The target is a recombinase family protein from Eubacteriales, possibly one domain of it.

Target sequence, numbered sequentially from its first residue: MKTKAYAYIGIKNGSSDSIEHQKKAIKEYCDKRQITDIEYFNVTRNKSVRDSDAYKIMLEKMSEDKGSERIFVALDLSNVTRNLEEWIKIEEDLKRLGVKCHMTANGPIALSPEGFHMLQCNS

Starting binder, a nanobody numbered the same way along its own chain: QVQLVESGGGLVQAGGTLKLSCAASGSISSVAFGAWYRQAPGKQRELVASIDGDGDADYADSVKGRFTISKDNAENTLYLRMNSLKPEDTAVYYCKALLIRRGELVRYWGQGTQVTVSS

Here is the predicted structure of the unmutated complex.
Amino acid sequence: MKTKAYAYIGIKNGSSDSIEHQKKAIKEYCDKRQITDIEYFNVTRNKSVRDSDAYKIMLEKMSEDKGSERIFVALDLSNVTRNLEEWIKIEEDLKRLGVKCHMTANGPIALSPEGFHMLQCNS
Amino acid sequence: QVQLVESGGGLVQAGGTLKLSCAASGSISSVAFGAWYRQAPGKQRELVASIDGDGDADYADSVKGRFTISKDNAENTLYLRMNSLKPEDTAVYYCKALLIRRGELVRYWGQGTQVTVSS
């Protein structure tokens, strides 16, 4: 079974997580896992990620890619989005498509269950 | 087992300061995102402040310059420091968090803590 990596590159200026740094980290991560089929998507983070053309194209390609194991790869969560609500929607997109989530900082990450868990609160 | 415990609410005079905290207990690797929401009687719940894994924060216009969200990575705790409080800030305040536990993303929210600002 062949794995294809959909590599999310978050574009922001002045970050220690430059484009070259993100690509290097993702490439090294994929190499250690024998993943050679990598497509990089440069997503601008100065507006909504989900409205980005690059993000939409990435999702379209994921949906058309049948018979392969597909992974979403990014440096870490903050490089994907700065917004909790937006991450929840991105997470839902990945779950709907059956795409597994990997962060080079953490390794494979299991996506959260639906909804928020309410914890007992000490008043 | 993870618990998300809110504290720091109470009664305060207008112009006063409160600091809310939302502590994650248990086997937590990190807090990936955090947010504070509030709901006043008869109103819809609104986002007050959010913070990402890098510590970058965003605020609702109604609280900018008065409220500060922060997190403590070592204690896995979110804070909301509320200065120059007004009666209109009276609400139940809820924290929400996306946590990483044993390689798993888990979404948690607290039951809320009451903040009451008297004139």

Every structure and every effect on binding described here is computed by a prediction model, a presumably reasonable guess and not a measurement.

### Mutant 1: R107V

Q: The current lead is the starting design. Arg107 sits in the binder's CDR3. Is R107V predicted to be bad news for binding?

A: Yes, very bad news: predicted binding is far weaker, and the current lead stays. In the lead, the binder's Arg107 forms a salt bridge with the target's Glu91, hydrogen-bonds to Ser112 and packs against Ile88 and Phe116. Val is small, uncharged and nonpolar, so it can offer neither the salt bridge nor a side-chain hydrogen bond, which probably contributes to the loss. The model finds no reliable placement for this mutant, so its new contacts cannot be read.

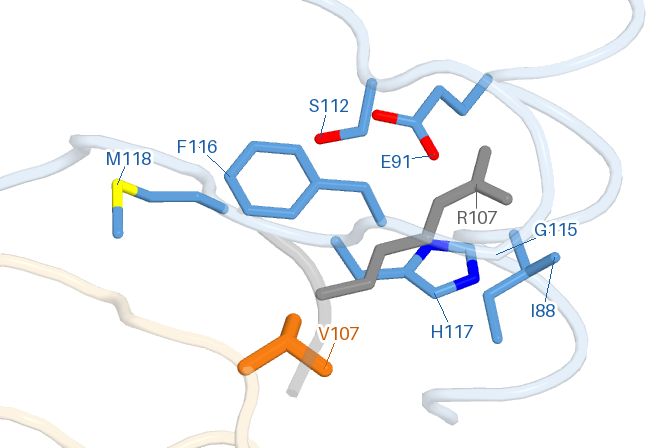
Close-up of R107V, with the old side chain in gray, the new one in orange and target residues, including Ile88, Glu91, Ser112 and Phe116, in blue. In every panel, a dashed line is a polar contact in that particular model; the discussion ignores those that don't recur across predictions.

### Mutant 2: D52R, A57R, D58T and L98V

Q: Three of these mutations are in CDR2 and one, L98V, is in CDR3. Pick the right word for this mutant's predicted binding: stronger or weaker?

A: Weaker, by a large margin, so the starting design remains the current lead. There, the binder's Asp52 pairs with the target's Arg82, Ala57 and Asp58 lie lightly against that same Arg82, and Leu98 packs on Leu84 and Trp87. Two new arginines near Arg82 would place like charges together, a likely problem. The mutations came together, though, and the pose is unreliable, so the blame cannot be divided.

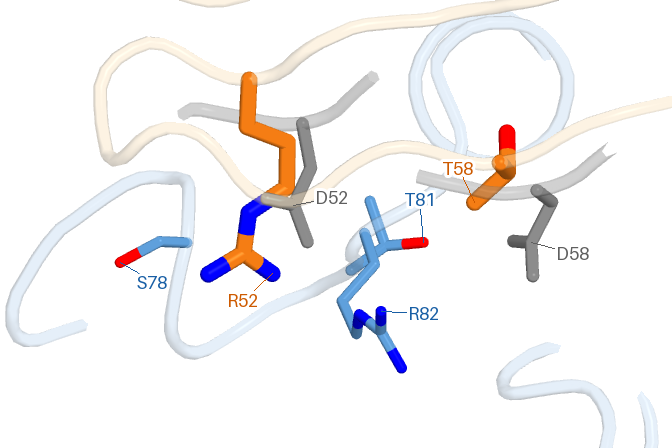
Close-up of D52R and D58T, with the target's Ser78, Thr81 and Arg82.

### Mutant 3: L98R

Q: Imagine a version of the binder that differs from the current lead only by L98R, in CDR3. How would its predicted affinity compare?

A: Much lower than the lead's, so the mutation is not kept. The binder's Leu98 packs on the target's Leu84 and Trp87, a largely nonpolar patch. Arg brings a positive charge where a greasy side chain was, and that mismatch is the likely reason. No dependable pose emerges to show where Arg98 would go.

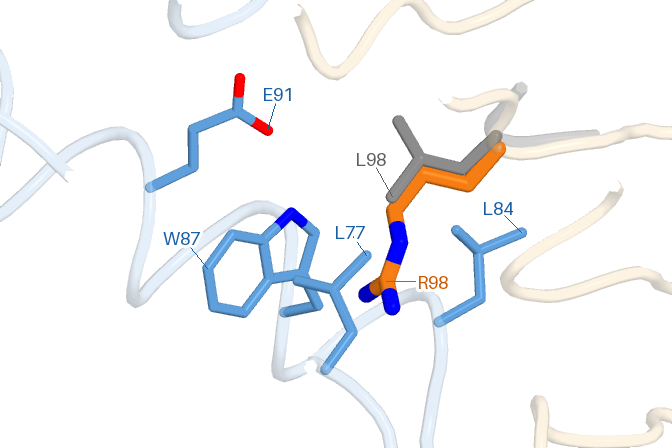
Close-up of L98R laid onto the earlier design's pose, with the target's Leu77, Leu84, Trp87 and Glu91.

### Mutant 4: I100Q

Q: Ile100 is also in CDR3. Does I100Q bring about stronger predicted binding than the current lead's?

A: No, predicted binding weakens greatly, and the lead is unchanged. The binder's Ile100 only lightly touches the target's Leu77 and Asn106. Gln swaps a nonpolar side chain for a polar one, which may suit the neighborhood of Leu77 less well. Such slight contacts do not really explain so large a drop, and the mutant's own placement is uncertain.

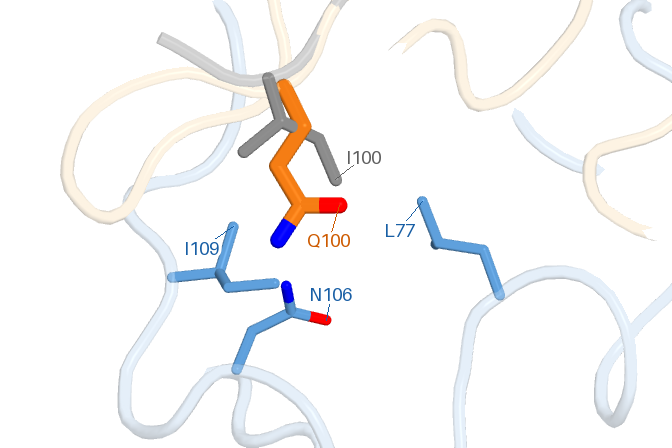
Close-up of I100Q laid onto the earlier design's pose, with the target's Leu77, Asn106 and Ile109.

### Mutant 5: G53A and Y108S

Q: G53A is in CDR2 and Y108S in CDR3. Should this pair go into an affinity-maturation round?

A: No; the pair is predicted to undermine binding severely, and the starting design stays in the lead. The binder's Gly53 makes only slight contact with the target's Ser78, while Tyr108 packs on His117 and Leu119. Ser is small and has no aromatic ring, so it probably cannot cover those two residues as Tyr does. The share due to G53A is unknown, and the modelled pose is too unsure to help.

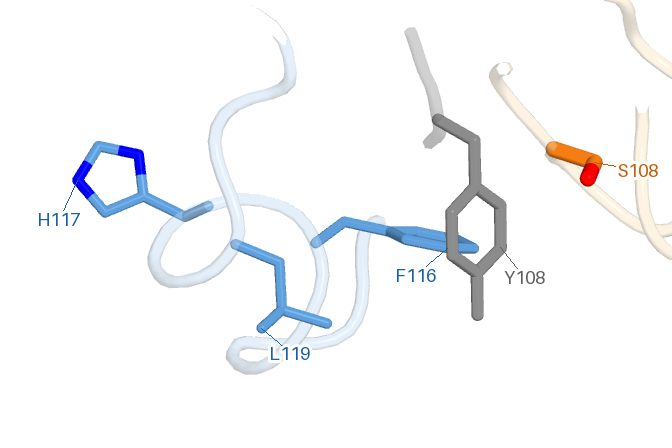
Close-up of Y108S, with the target's Phe116, His117 and Leu119.

### Mutant 6: I100R and G103M

Q: Both mutations fall in CDR3. Are they predicted to be bad news for the binder?

A: Yes, badly so: predicted binding is far weaker and the lead does not change. The binder's Ile100 lies lightly against the target's Leu77 and Asn106, and Gly103 shares a backbone-to-backbone hydrogen bond with Ala110. Arg puts a charge beside Leu77, a plausible cost. What Met does to the backbone bond cannot be told, because the model commits to no pose and the two mutations were not separated.

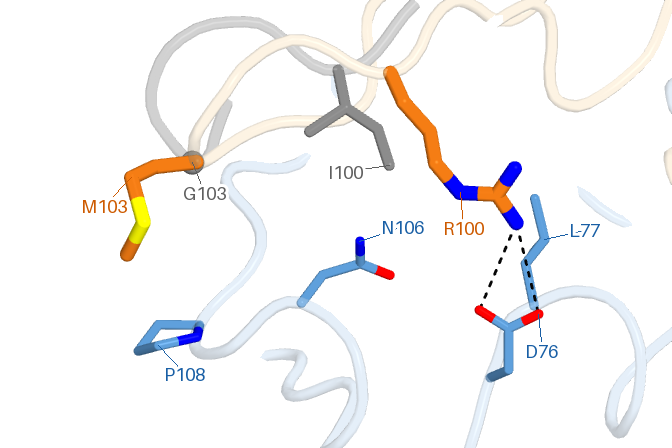
Close-up of I100R and G103M, with the target's Asp76, Leu77, Asn106 and Pro108.

### Mutant 7: F33W, D54N, D56E and Y108R

Q: These mutations span CDR1, CDR2 and CDR3. Which word fits the predicted binding, stronger or weaker?

A: Weaker again, and by a lot; the starting design is still the lead. In it, the binder's Phe33 packs among the target's Leu77, Arg82, Leu84 and Trp87. Asp54 pairs with Lys12, Asp56 pairs with Arg82, and Tyr108 packs on His117 and Leu119. Y108R removes an aromatic ring from that last contact, which may hurt, but four simultaneous mutations and an untrustworthy pose leave the cause open.

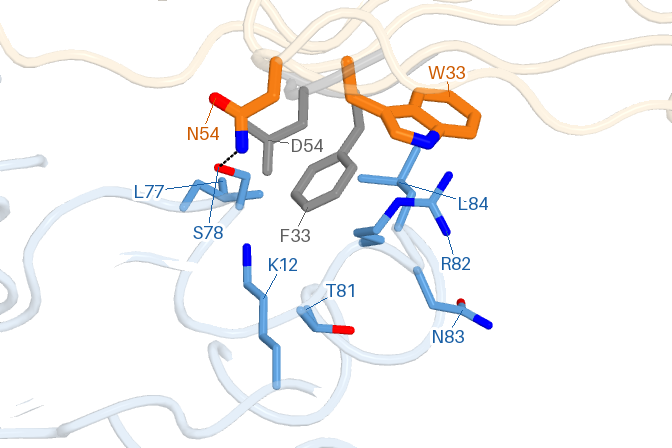
Close-up of F33W and D54N, with target residues including Lys12, Leu77, Ser78, Arg82 and Leu84.

### Mutant 8: D58V and R107W

Q: Take the current lead and change only Asp58, in CDR2, to Val and Arg107, in CDR3, to Trp. How does the predicted affinity compare?

A: It is far lower, so neither mutation is carried forward. The binder's Asp58 only brushes the target's Arg82, whereas Arg107 holds the salt bridge with Glu91. Trp is large and aromatic but uncharged, so it cannot restore that salt bridge, a likely part of the loss. D58V also removes a negative charge near Arg82, and the two effects are not isolated. No new contacts can be trusted.

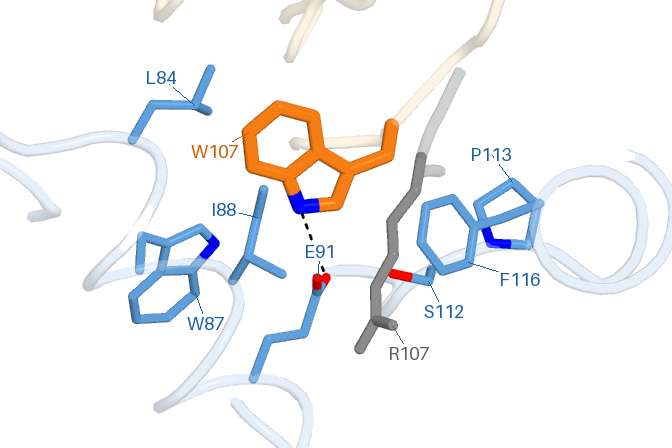
Close-up of R107W, with target residues including Trp87, Ile88, Glu91, Ser112 and Phe116.

### Mutant 9: G53S, D54E, A57I and V106T

Q: Three mutations are in CDR2 and V106T is in CDR3. Does the set bring about stronger predicted binding?

A: No, binding is predicted to weaken sharply, and the lead holds. Of the binder residues replaced, only Asp54 has substantial contacts: a salt bridge with the target's Lys12 and a hydrogen bond to Ser78, with Asp76's like charge nearby. Glu keeps the negative charge but is longer, and Ile is bulkier than Ala. Either could disturb the fit, yet the contacts do not settle which mutation matters.

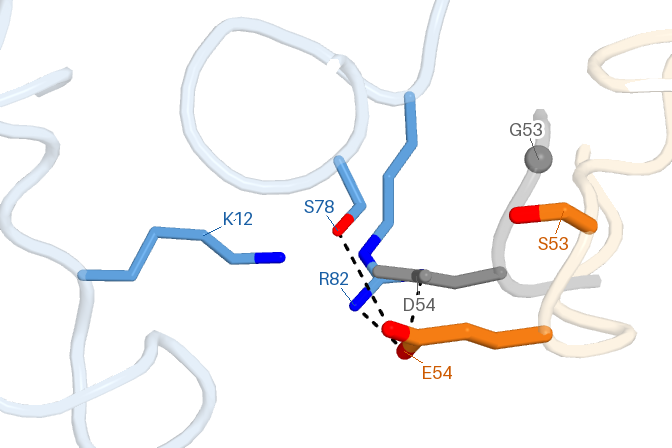
Close-up of G53S and D54E, with the target's Lys12, Ser78 and Arg82.

### Mutant 10: D52E and D58R

Q: Both positions are in CDR2. Should these mutations go into an affinity-maturation round?

A: No; they are predicted to undermine binding heavily, and the starting design remains the lead. The binder's Asp52 forms a salt bridge with the target's Arg82, which Asp58 lightly touches. Glu52 would keep its negative charge, but Arg58 would set a positive charge near Arg82, so repulsion is a reasonable suspicion. With no firm pose and two mutations at once, it remains a suspicion.

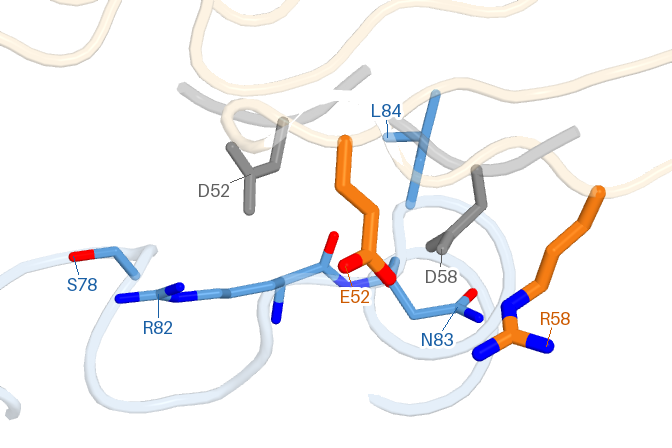
Close-up of D52E and D58R, with the target's Ser78, Arg82, Asn83 and Leu84.

### Mutant 11: S30N and D52A

Q: S30N is in CDR1 and D52A in CDR2. Is this pair predicted to be bad news for binding?

A: No, it is good news: predicted binding is better, and this mutant becomes the current lead. The gain comes despite the loss of Asp52's salt bridge with the target's Arg82; Ala52 only grazes Ser78 and Arg82. Residue 30 has no steady target contact before or after. Elsewhere, the binder's Tyr37 now packs on Glu85, and Asp54 no longer sits close to the like-charged Asp76, which may help. The contacts explain the gain only partly.

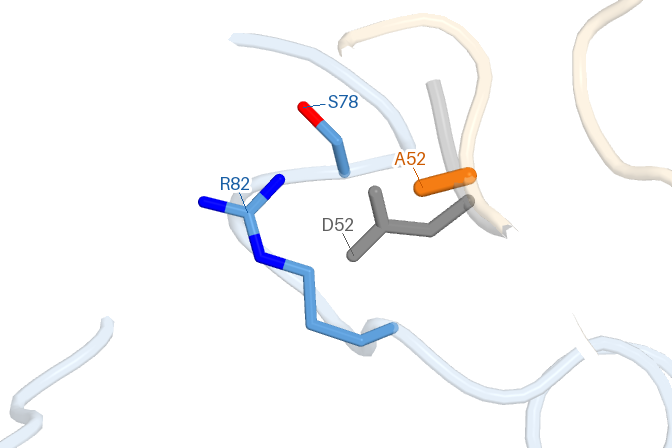
Close-up of D52A, with the target's Ser78 and Arg82.

### Mutant 12: G53S, I100V, L105M and R107Y

Q: One mutation is in CDR2 and three are in CDR3, all added to the new lead. Stronger or weaker predicted binding?

A: Stronger, by a large margin, and the set is carried forward. Tyr107 gives up Arg107's salt bridge with the target's Glu91, but hydrogen-bonds to Glu91 and Trp87 and packs on Ile88, Phe116 and His117. Being both aromatic and polar, Tyr probably suits this mixed surface. Val100 packs on Asn106 and Ile109, Met105 adds Leu77, and Ser53 lightly touches Ser78. The whole pose also shifts, so no single mutation can claim the gain.

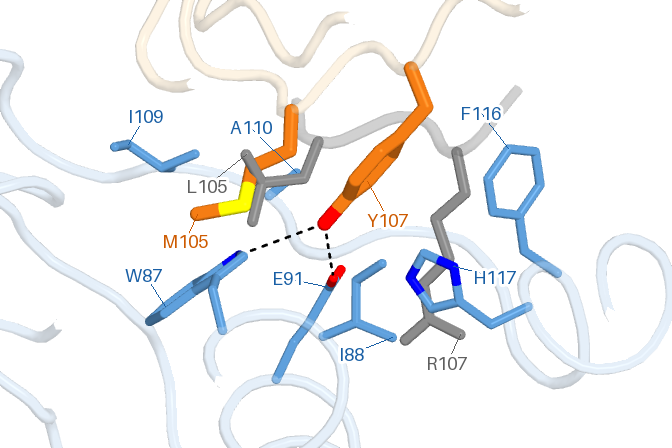
Close-up of L105M and R107Y, with target residues including Trp87, Ile88, Glu91, Ile109 and Phe116.

### Mutant 13: D54N

Q: Imagine the current lead with only D54N, in CDR2, added. How would its predicted affinity compare?

A: Higher than the lead's, so Asn54 is kept. The binder's Asp54 had a salt bridge with the target's Lys12; Asn is uncharged and loses it, keeping only the packing on Ser78. But the binder's Asp56 now pairs with Lys12 instead of Arg82, and Ser53 hydrogen-bonds to Asp76. That takeover probably offsets the lost charge.

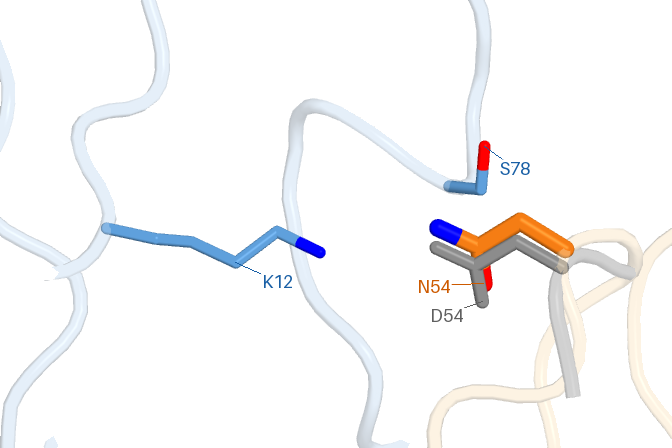
Close-up of D54N, with the target's Lys12 and Ser78.

### Mutant 14: A32S, F33M, S50N and D58G

Q: Two mutations are in CDR1 and two in CDR2. Do they bring about stronger predicted binding than the current lead's?

A: No, binding is predicted to be far weaker, and the lead stays. The binder's Ser50 loses its side-chain hydrogen bonds to the backbone of the target's Arg82 and Leu84. Asp58 loses a salt bridge with Arg82 and a hydrogen bond to Asn83; Gly has no side chain to replace them, a likely cost. Met33 still packs on much of Phe33's surface but drops Trp87, while residue 32 barely changes. The individual shares are unresolved.

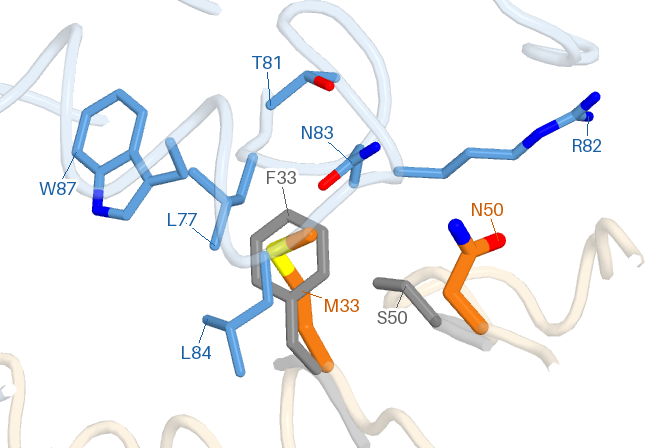
Close-up of F33M and S50N, with target residues including Leu77, Arg82, Asn83, Leu84 and Trp87.

### Mutant 15: M105L

Q: Should M105L, in CDR3, go into an affinity-maturation round?

A: Optional; predicted binding is about the same, and the current lead keeps Met105. Either side chain packs on the target's Trp87, Ile109 and Leu111, and the residue's backbone hydrogen bond with Ala110 survives. Leu trades contact with Leu77 for contact with Glu91. Both side chains are nonpolar and similar in size, which probably explains the tie.

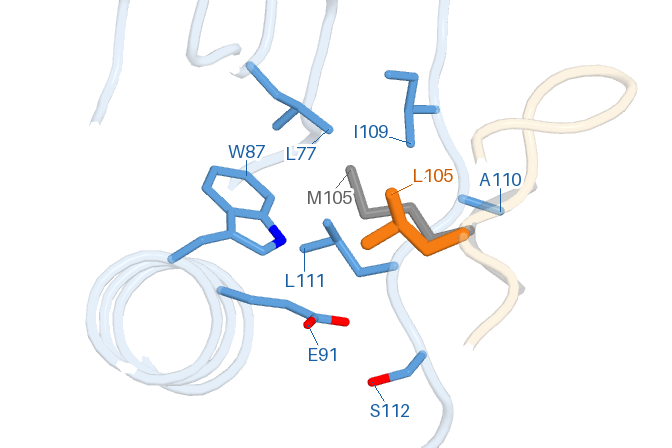
Close-up of M105L, with target residues including Leu77, Trp87, Ile109, Ala110 and Leu111.

### Mutant 16: A57T

Q: Ala57 is in CDR2. Is A57T, on its own, predicted to be bad news for the binder?

A: Yes, seriously bad news, and the mutation is dropped. The backbone of the binder's Ala57 hydrogen-bonds to the target's Arg82; Thr57 has no steady target contact. The pose shifts, and Ser50 and Ala52 lose their packing on Asn83 and Ser78. Thr is larger than Ala, so crowding is a possible cause.

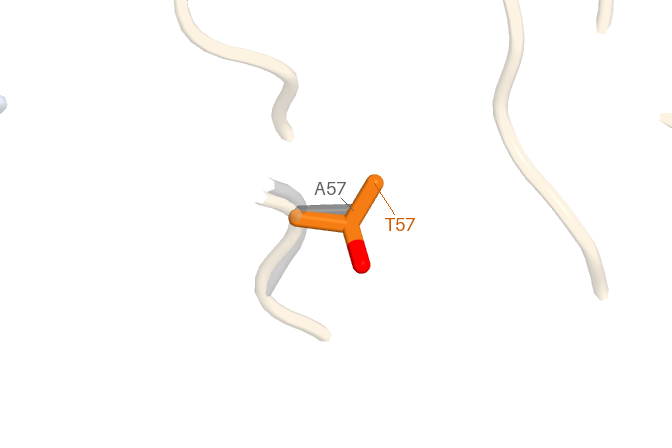
Close-up of A57T with the old binder laid onto the new pose; no target residue is close enough to be drawn.

### Mutant 17: N54S, D56E, A57I and Y107N

Q: Three mutations are in CDR2 and Y107N is in CDR3. Which word describes the predicted binding, stronger or weaker?

A: Weaker, by a large margin, and the lead is unchanged. The binder's Tyr107 packs on the target's Ile88, Phe116 and His117 while hydrogen-bonding to Trp87 and Glu91. Asn is polar but lacks the aromatic ring, so it probably cannot do both jobs. Asp56's salt bridge with Lys12 and Ala57's backbone bond to Arg82 are also at stake, and without a reliable pose the loss cannot be apportioned.

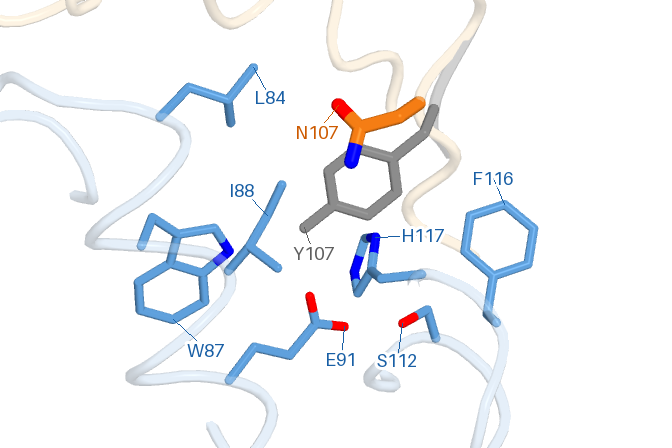
Close-up of Y107N laid onto the earlier design's pose, with target residues including Trp87, Ile88, Glu91, Phe116 and His117.

### The overall best

Q: Which design leads after all of these, and what does this target want from a binder?

A: The best is the starting design plus S30N, D52A, G53S, D54N, I100V, L105M and R107Y, predicted to bind far better than the start.

Final binder sequence: QVQLVESGGGLVQAGGTLKLSCAASGSISNVAFGAWYRQAPGKQRELVASIASNGDADYADSVKGRFTISKDNAENTLYLRMNSLKPEDTAVYYCKALLVRRGEMVYYWGQGTQVTVSS

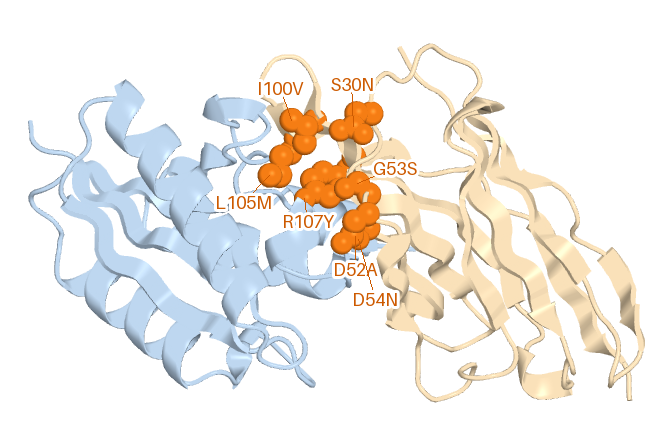
The whole final complex, with the target in pale blue, the binder in pale orange and the side chains that differ from the start as orange spheres.

The predictions favor a nonpolar core. The binder's Phe33, Leu98 and residue 105 cover the target's Leu84, Trp87 and Ile109 region. Met and Leu serve equally at 105, while Arg at 98 is strongly disfavored even alone. Position 100 appears to want a modest nonpolar side chain: Gln alone fails, and Val sits in the best design.

At position 107, Tyr looks best placed, combining aromatic packing with hydrogen bonds to Trp87 and Glu91. Val alone fails there, and Trp and Asn fail in company.

Around the target's Arg82 and Lys12, acidic side chains at 56 and 58 are favored, though every change at those positions was tested alongside others. Not every acid helps: Asn beats Asp at 54, and Ala52 belongs to an improved pair. Ser50 is worth keeping for its bonds to the target's backbone, and Ala57 should stay small, since Thr alone is costly.

The things to avoid, then, are charge against the nonpolar patch, added positive charge near Arg82 and bulk at position 57.